Mutating a nanobody against a Cytophagales DUF4286 protein

The target is a DUF4286 family protein from Cytophagales, possibly a single domain of it. Its site is a helical surface where hydrophobic side chains lie among lysines and glutamates.

Target sequence: MIQYNLSLFFENSVEEKAILALRKIIVPEIEKQSFISRVYLFEITSHQEPDSKGFSLQCWIEPEFEKQLEIIEALVSGFLIEEFPNQHVYFPSQLKKL

Starting nanobody (VHH): EVQLVESGGGLVQPGGSLRLSCAASGFSLSDIPFIGWVRRAPGKGEELVARIYPSVGFTSYADSVKGRFTISADISKNTAYLQMNSLRVEDTAVYYCAKGNLANYPRRFGFDYWGQGTLVTVSS

Co-folded model of the target and the binder:
């Protein structure tokens, strides 16, 4: 099982819009992808910067679908560039269980 | 069967208004990420005009139409609308309604199905 994580940070001014976008648009669209086993969305509650809000979007996939992760990153980054220009950053990471 | 049927195009003078409608069938607007309008002017490529995310009501517009055009959706009628005010000659185009699929981005602005289009002509 591979975990693909996007750490997502938004300006405080768009926090409510970002939460709605993640919960009502991004997560449902990721869940529609047949190669996705599970999707979780969390708020980052520790080590917070005072002028941004952070979230963890976690996608779980079987190892045979590793190349399909490009679809997830393209989906999320394309949406963020379009609807939150200059109001977001994200950091992808891919984790395997030891 | 997915269908998008546009209506409301026609001939209008500069400064006039038109309202385009897009009746969807074969799916609910509540089941897609977004629906929008793309236009193609004579001798020009495709331009994304407006987009709405029905689940949250977010909208976005091309810079060329901001303040003049308004996109909306009526979930109960399964219909999207484009209100076009203060029309200009350069707004002359075929206007296509299209439904979104975020996995299709960046191809064709993320749209995976298009209607047949409706002609808007702005001319004195």
């Amino acid at each position: 099982m591979i975990q693909y994580n996007l750490s997502l940070f938004f300006e405080n001014s768009v926090e409510e819009k970002a939460i709605l976008a993640l919960r009502k648009i991004i997560v449902p669209e990721i869940e529609k992808q047949s190669f996705i086993s599970r999707v979780y969305l969390f708020e980052i509650t520790s080590h917070q910067e005072p002028d941004s809000k952070g979230f963890s979007l976690q996608c779980w996939i079987e190892p045979e679908f590793e190349k399909q992760l490009e679809i997830i990153e393209a989906l999320v980054s394309g949406f963020l560039i379009e609807e939150f220009p200059n109001q977001h950053v994200y950091f992808p990471s891919q984790l395997k269980k030891l | 069967e997915v269908q998008l049927v546009e209506s409301g195009g026609g001939l209008v003078q500069p400064g006039g208004s038109l309202r385009l409608s897009c009746a969807a069938s074969g799916f609910s607007l509540s089941d897609i990420p977004f629906i929008g309008w793309v236009r193609r002017a004579p001798g020009k490529g495709e331009e994304l005009v407006a987009r709405i995310y029905p689940s949250v009501g977010f909208t976005s517009y091309a810079d060329s139409v901001k303040g003049r055009f308004t996109i909306s959706a009526d979930i109960s009628k399964n219909t999207a609308y484009l209100q076009m005010n203060s029309l200009r000659v350069e707004d002359t185009a075929v206007y296509y309604c299209a439904k979104g699929n975020l996995a299709n981005y960046p191809r064709r602005f993320g749209f995976d199905y298009w209607g047949q289009g409706t002609l808007v002509t702005v001319s004195s």

Every structure and effect described here is a prediction, and none rests on a binding measurement. Numbering runs sequentially along each chain, without an antibody scheme. Each mutation is made in the binder, starting from the incumbent, the best design so far.

1. Q: What does p.Leu102Thr do in CDR3? A: The predicted effect is strongly negative, so the starting design stays. Leu102 rests against target Glu29, Leu75 and Phe79, whereas the threonine variant cannot be placed reliably. A shorter, partly polar side chain probably covers this greasy patch poorly.

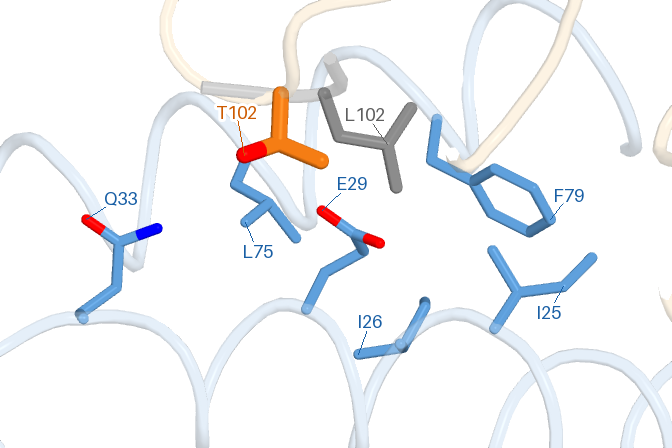
Binder p.Leu102Thr is shown with the old side chain gray, the new one orange, and target Ile25, Ile26, Glu29, Gln33, Leu75 and Phe79 blue. Throughout, dashed lines are the polar contacts of just the one model drawn; the text follows the consensus of the predictions, so the two can differ.

2. Q: How does p.Asp31Gln fare in CDR1? A: It is predicted to be tolerated, with no clear gain, and is not kept. Both residues form a backbone hydrogen bond to target Lys32, which may explain why the side chain matters little. Binder Arg51 gains a salt bridge to target Glu83 without evident net benefit.

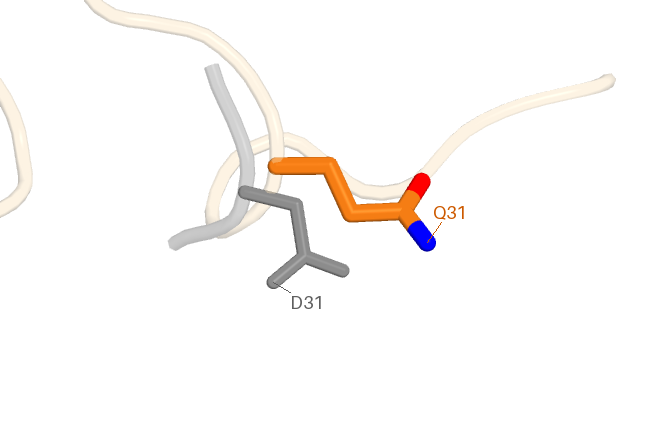
Binder p.Asp31Gln appears with no target residue near enough to draw.

3. Q: What follows from p.Phe58Trp in CDR2? A: The predicted effect is positive, and this variant becomes the incumbent. Tryptophan retains phenylalanine's contacts with target Lys17, Ala21 and Ile25 and also reaches Leu20, suggesting that the larger ring covers the helix better. Gains elsewhere may contribute: binder Arg51 forms a salt bridge with target Glu83, binder Ser55 hydrogen-bonds to the backbone of target Lys24, and binder Leu102 makes a backbone hydrogen bond to target Glu29.

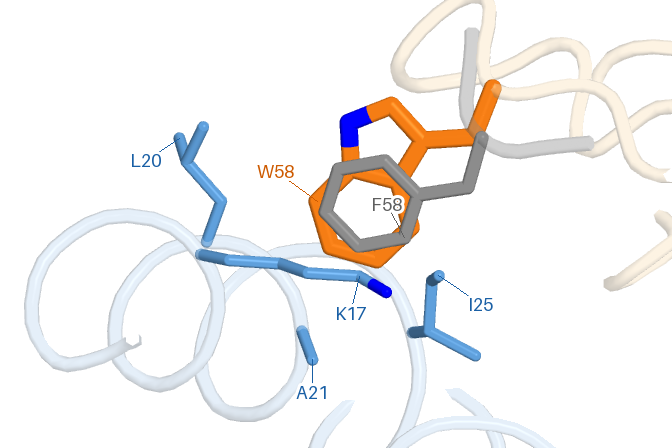
Binder p.Phe58Trp is drawn beside target Lys17, Leu20, Ala21 and Ile25.

4. Q: What is the effect of p.Arg51Asn in CDR2? A: It is predicted to be damaging, and arginine remains. In the incumbent, Arg51 forms salt bridges with target Glu82 and Glu83. Asparagine makes no lasting contact, presumably lacking both the charge and the reach, and binder Ser55 loses its bond to target Lys24.

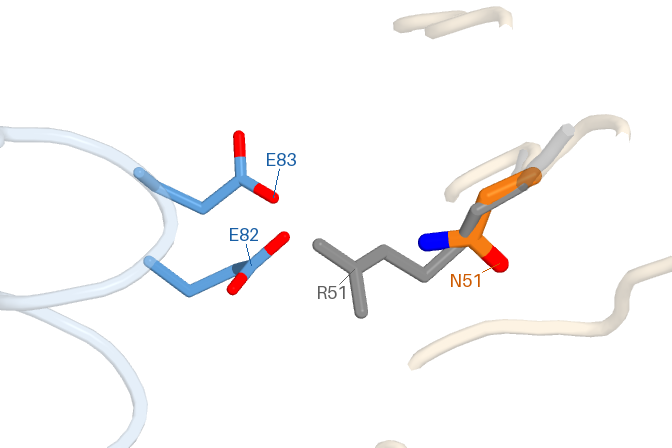
Target Glu82 and Glu83 are shown with binder p.Arg51Asn.

5. Q: How does the design respond to p.Tyr53Asp in CDR2? A: A large negative effect is predicted, and the incumbent stands. Tyr53 lies against target Ile25, Phe79 and Glu83 and hydrogen-bonds to that glutamate. With aspartate, no dependable binding arrangement emerges. Likely causes are the missing ring and a negative charge brought near Glu83.

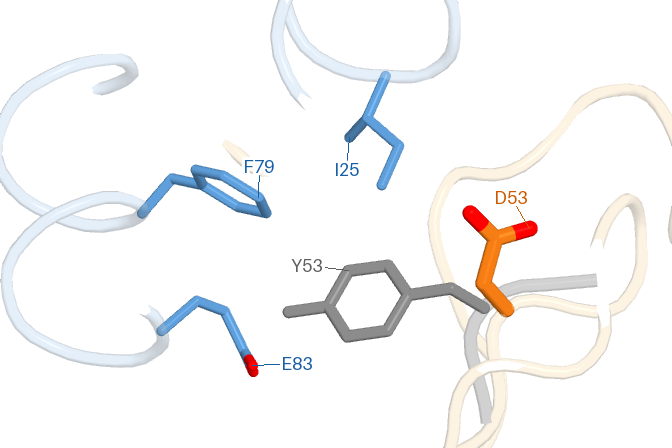
The p.Tyr53Asp variant is overlaid on the earlier design's pose, with target Ile25, Phe79 and Glu83.

6. Q: What happens with p.Trp58Gln in CDR2? A: This mutation is predicted to be severely damaging and is dropped. Trp58 spans target Lys17, Leu20, Ala21 and Ile25, while glutamine leaves the binder's placement uncertain. A flexible polar amide seems a poor substitute for a broad ring on this largely nonpolar surface.

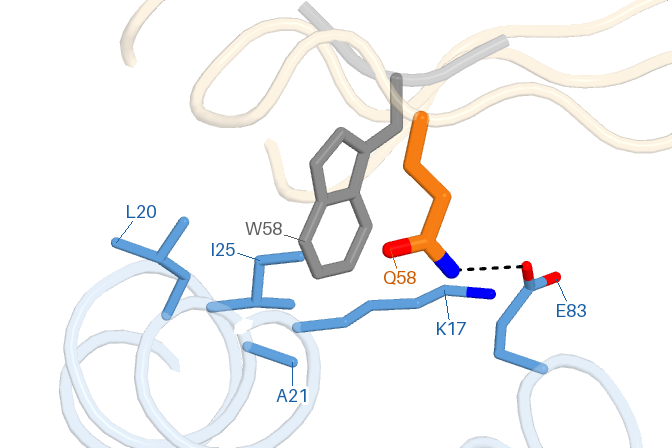
Binder p.Trp58Gln appears with target Lys17, Leu20, Ala21, Ile25 and Glu83.

7. Q: Where does p.Tyr105Asn in CDR3 leave the design? A: The predicted effect is neutral, and the incumbent is unchanged. Tyr105 touches target Gly78 and Phe79, but asparagine has no persistent partner. Tyrosine therefore seems to contribute little overall, despite sitting at the interface.

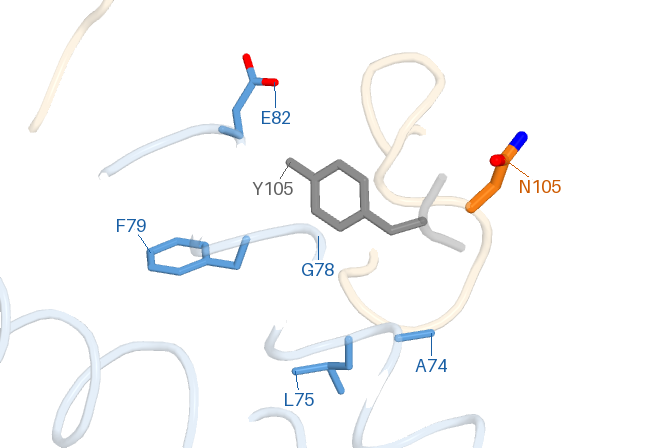
Binder p.Tyr105Asn is shown with target Ala74, Leu75, Gly78, Phe79 and Glu82.

8. Q: What comes of p.Leu102Val in CDR3? A: Valine is predicted to be damaging, so leucine stays. It still meets target Glu29, Leu75 and Phe79, but the backbone hydrogen bond to Glu29 disappears, as does the bond from binder Ser55 to target Lys24. Hydrophobicity alone appears insufficient, and leucine's length or shape may also matter.

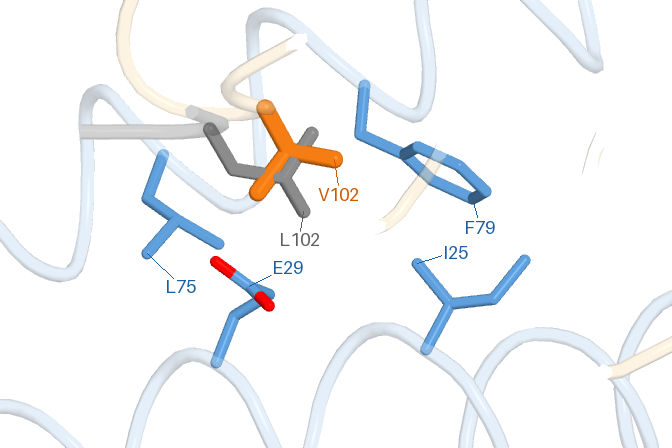
Target Ile25, Glu29, Leu75 and Phe79 accompany binder p.Leu102Val.

9. Q: What does p.Tyr105Phe do in CDR3? A: It is predicted to be highly advantageous, and Phe105 joins Trp58 in the incumbent. The ring keeps target Gly78 and Phe79 and adds Glu82. Binder Leu102 now reaches target Ile25, though it gives up its backbone bond to Glu29. Tyrosine's hydroxyl may have carried a cost in fit or lost hydration that cancelled the ring's benefit, which would also explain why asparagine matches tyrosine.

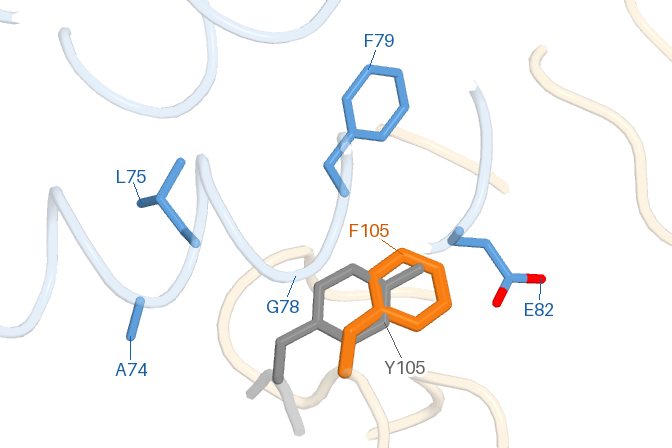
Binder p.Tyr105Phe is drawn with target Ala74, Leu75, Gly78, Phe79 and Glu82.

10. Q: How does p.Pro33Tyr fare in CDR1? A: Its predicted effect is strongly negative, and proline is retained. Pro33 sits against target Glu29, and the tyrosine variant yields no trustworthy model of the complex. The bulky ring may crowd the helix, or the loop may need proline's rigidity.

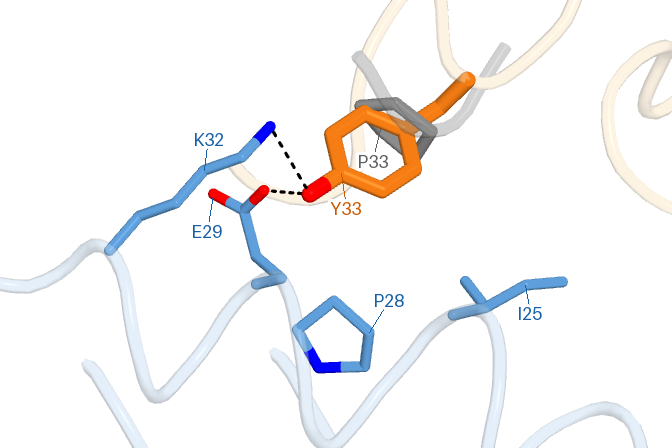
Binder p.Pro33Tyr appears beside target Ile25, Pro28, Glu29 and Lys32.

11. Q: What follows from p.Asp31Tyr in CDR1? A: The change is predicted to be tolerated but does not displace the incumbent. Tyrosine preserves the backbone hydrogen bond to target Lys32 and also leans against that lysine. The added contact brings no clear gain, again suggesting that the backbone is what counts here.

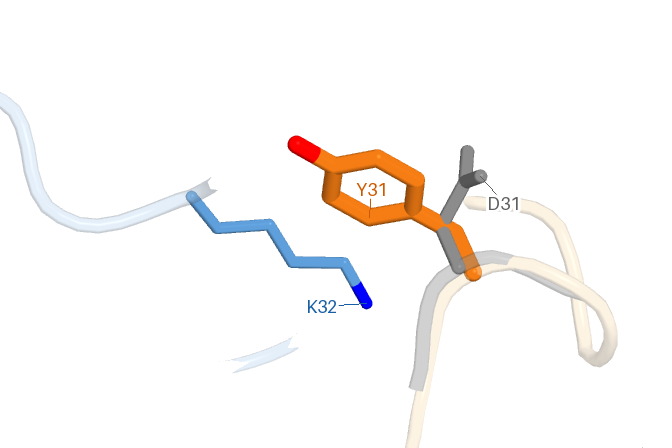
Binder p.Asp31Tyr is shown with target Lys32.

12. Q: What is the effect of p.Val56Leu in CDR2? A: The predicted effect is negative, so valine stays. Val56 contacts target Lys24, and leucine extends to Leu20 and Ile25 as well. However, binder Trp58 loses target Ile25, and binder Ser55 loses its bond to target Lys24. The larger side chain seems to gain its contacts at its neighbours' expense.

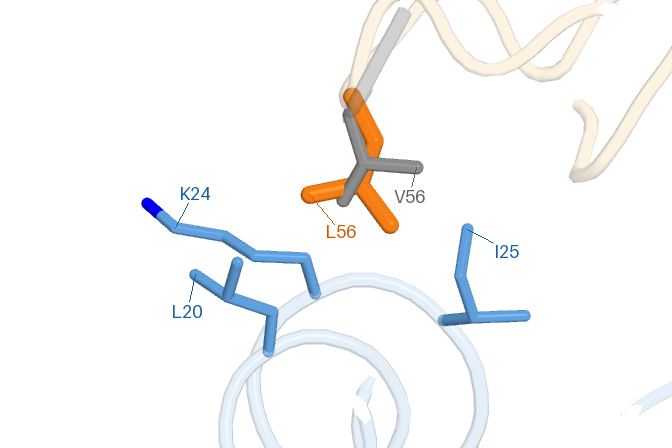
Target Leu20, Lys24 and Ile25 are drawn with binder p.Val56Leu.

13. Q: What happens with p.Arg51Ser in CDR2? A: Serine is predicted to be very damaging and is not adopted. Arginine's salt bridges to target Glu82 and Glu83 and its packing against Glu82 vanish, with nothing stable in their place. Binder Leu102 also parts from target Ile25, and binder Phe105 from target Glu82, so arginine may help seat CDR3.

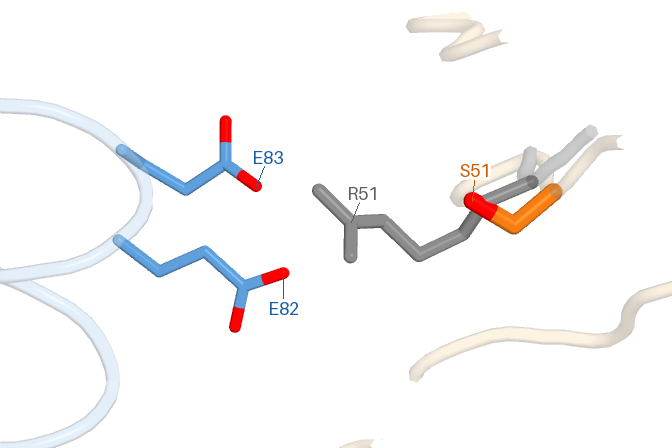
Binder p.Arg51Ser appears with target Glu82 and Glu83.

14. Q: How does the design respond to p.Leu102Asn in CDR3? A: The incumbent holds, as the predicted effect is sharply negative. Leucine nestles among target Ile25, Glu29, Leu75 and Phe79, whereas the asparagine variant finds no convincing position. Given their similar size, the likely problem is a polar amide among hydrophobic residues.

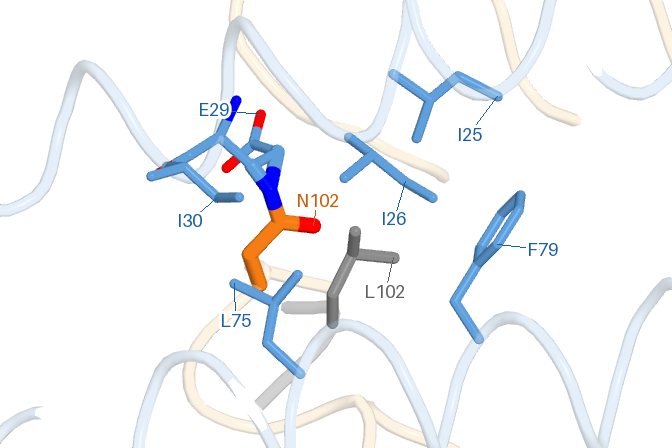
Binder p.Leu102Asn is shown with target Ile25, Ile26, Glu29, Ile30, Leu75 and Phe79.

15. Q: What comes of p.Phe105Met in CDR3? A: A negative effect is predicted, and phenylalanine remains. Both side chains touch target Gly78, Phe79 and Glu82, and binder Leu102 even gains target Ile26, so the contacts do not explain the result. A flat, rigid ring may simply fit over the glycine better than a flexible chain.

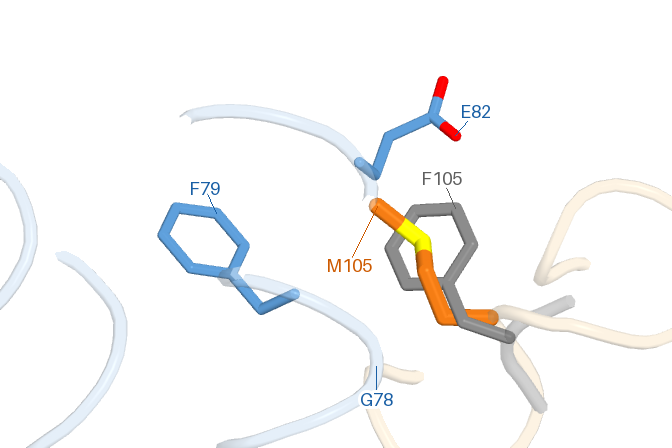
Target Gly78, Phe79 and Glu82 accompany binder p.Phe105Met.

16. Q: Where does p.Tyr53Trp in CDR2 leave the design? A: The mutation is predicted to be severely damaging and is set aside. Tryptophan still lies against target Ile25, Phe79 and Glu83, but the hydrogen bond to Glu83 is gone. This points to a role for tyrosine's hydroxyl, although the extra bulk could also hurt.

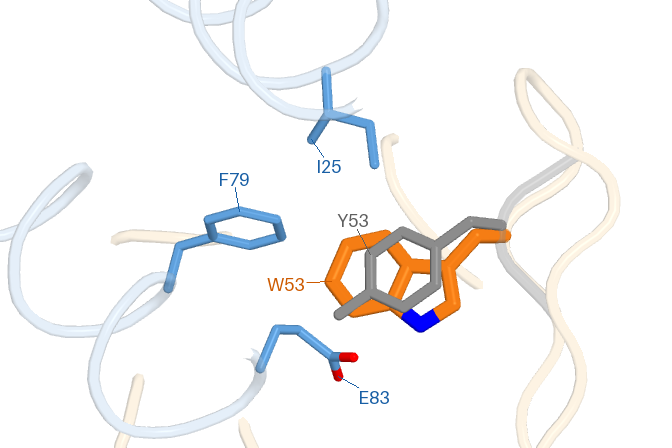
Binder p.Tyr53Trp is drawn beside target Ile25, Phe79 and Glu83.

17. Q: What does p.Tyr53Ser do in CDR2? A: The predicted effect is strongly negative, and tyrosine is kept. Tyr53 engages target Ile25, Phe79 and Glu83, but with serine the binding geometry is unresolved. Serine's hydroxyl probably falls short of Glu83, and there is no ring to cover the hydrophobic residues.

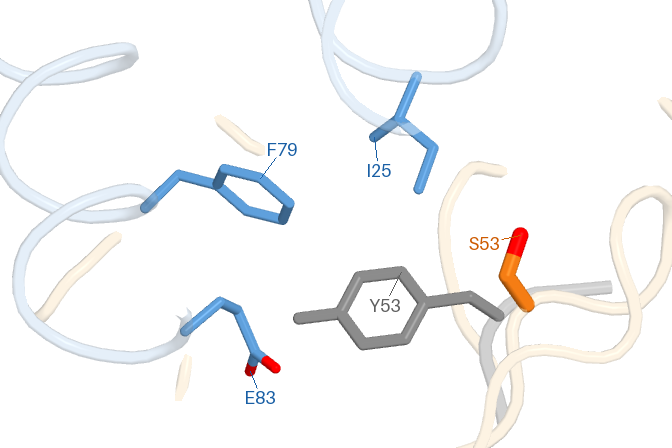
Binder p.Tyr53Ser appears with target Ile25, Phe79 and Glu83.

The best design overall is p.Phe58Trp/p.Tyr105Phe. Its predicted advantage over the start is large, and its interface is modelled with moderate confidence.

Final sequence: EVQLVESGGGLVQPGGSLRLSCAASGFSLSDIPFIGWVRRAPGKGEELVARIYPSVGWTSYADSVKGRFTISADISKNTAYLQMNSLRVEDTAVYYCAKGNLANFPRRFGFDYWGQGTLVTVSS

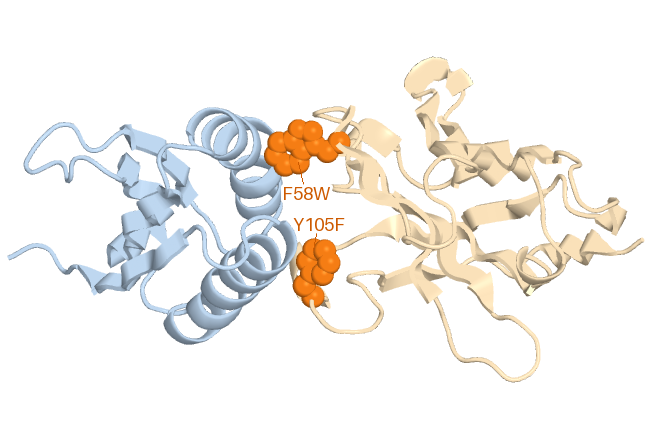
The whole final complex shows the target in pale blue, the binder in pale orange, and the p.Phe58Trp/p.Tyr105Phe side chains as orange spheres.

The predictions favor a binder that covers the hydrophobic surface around target Ile25 and Phe79 while pairing with the adjacent glutamates. On the binder, that means a broad tryptophan ring at 58, leucine's nonpolar reach at 102 and a phenyl ring without a hydroxyl at 105. Binder Tyr53 supplies both a ring and a hydrogen bond to target Glu83, and the long, positive Arg51 meets target Glu82 and Glu83.

They also favor keeping binder Pro33 and Val56 over the larger residues tried, while position 31 accepts varied side chains. The changes to avoid are small or polar replacements for the residues at 53, 58 and 102, short neutral residues at 51, tryptophan at 53 and methionine at 105. Extra contact is not predicted to help reliably, especially when it disturbs a neighbour's.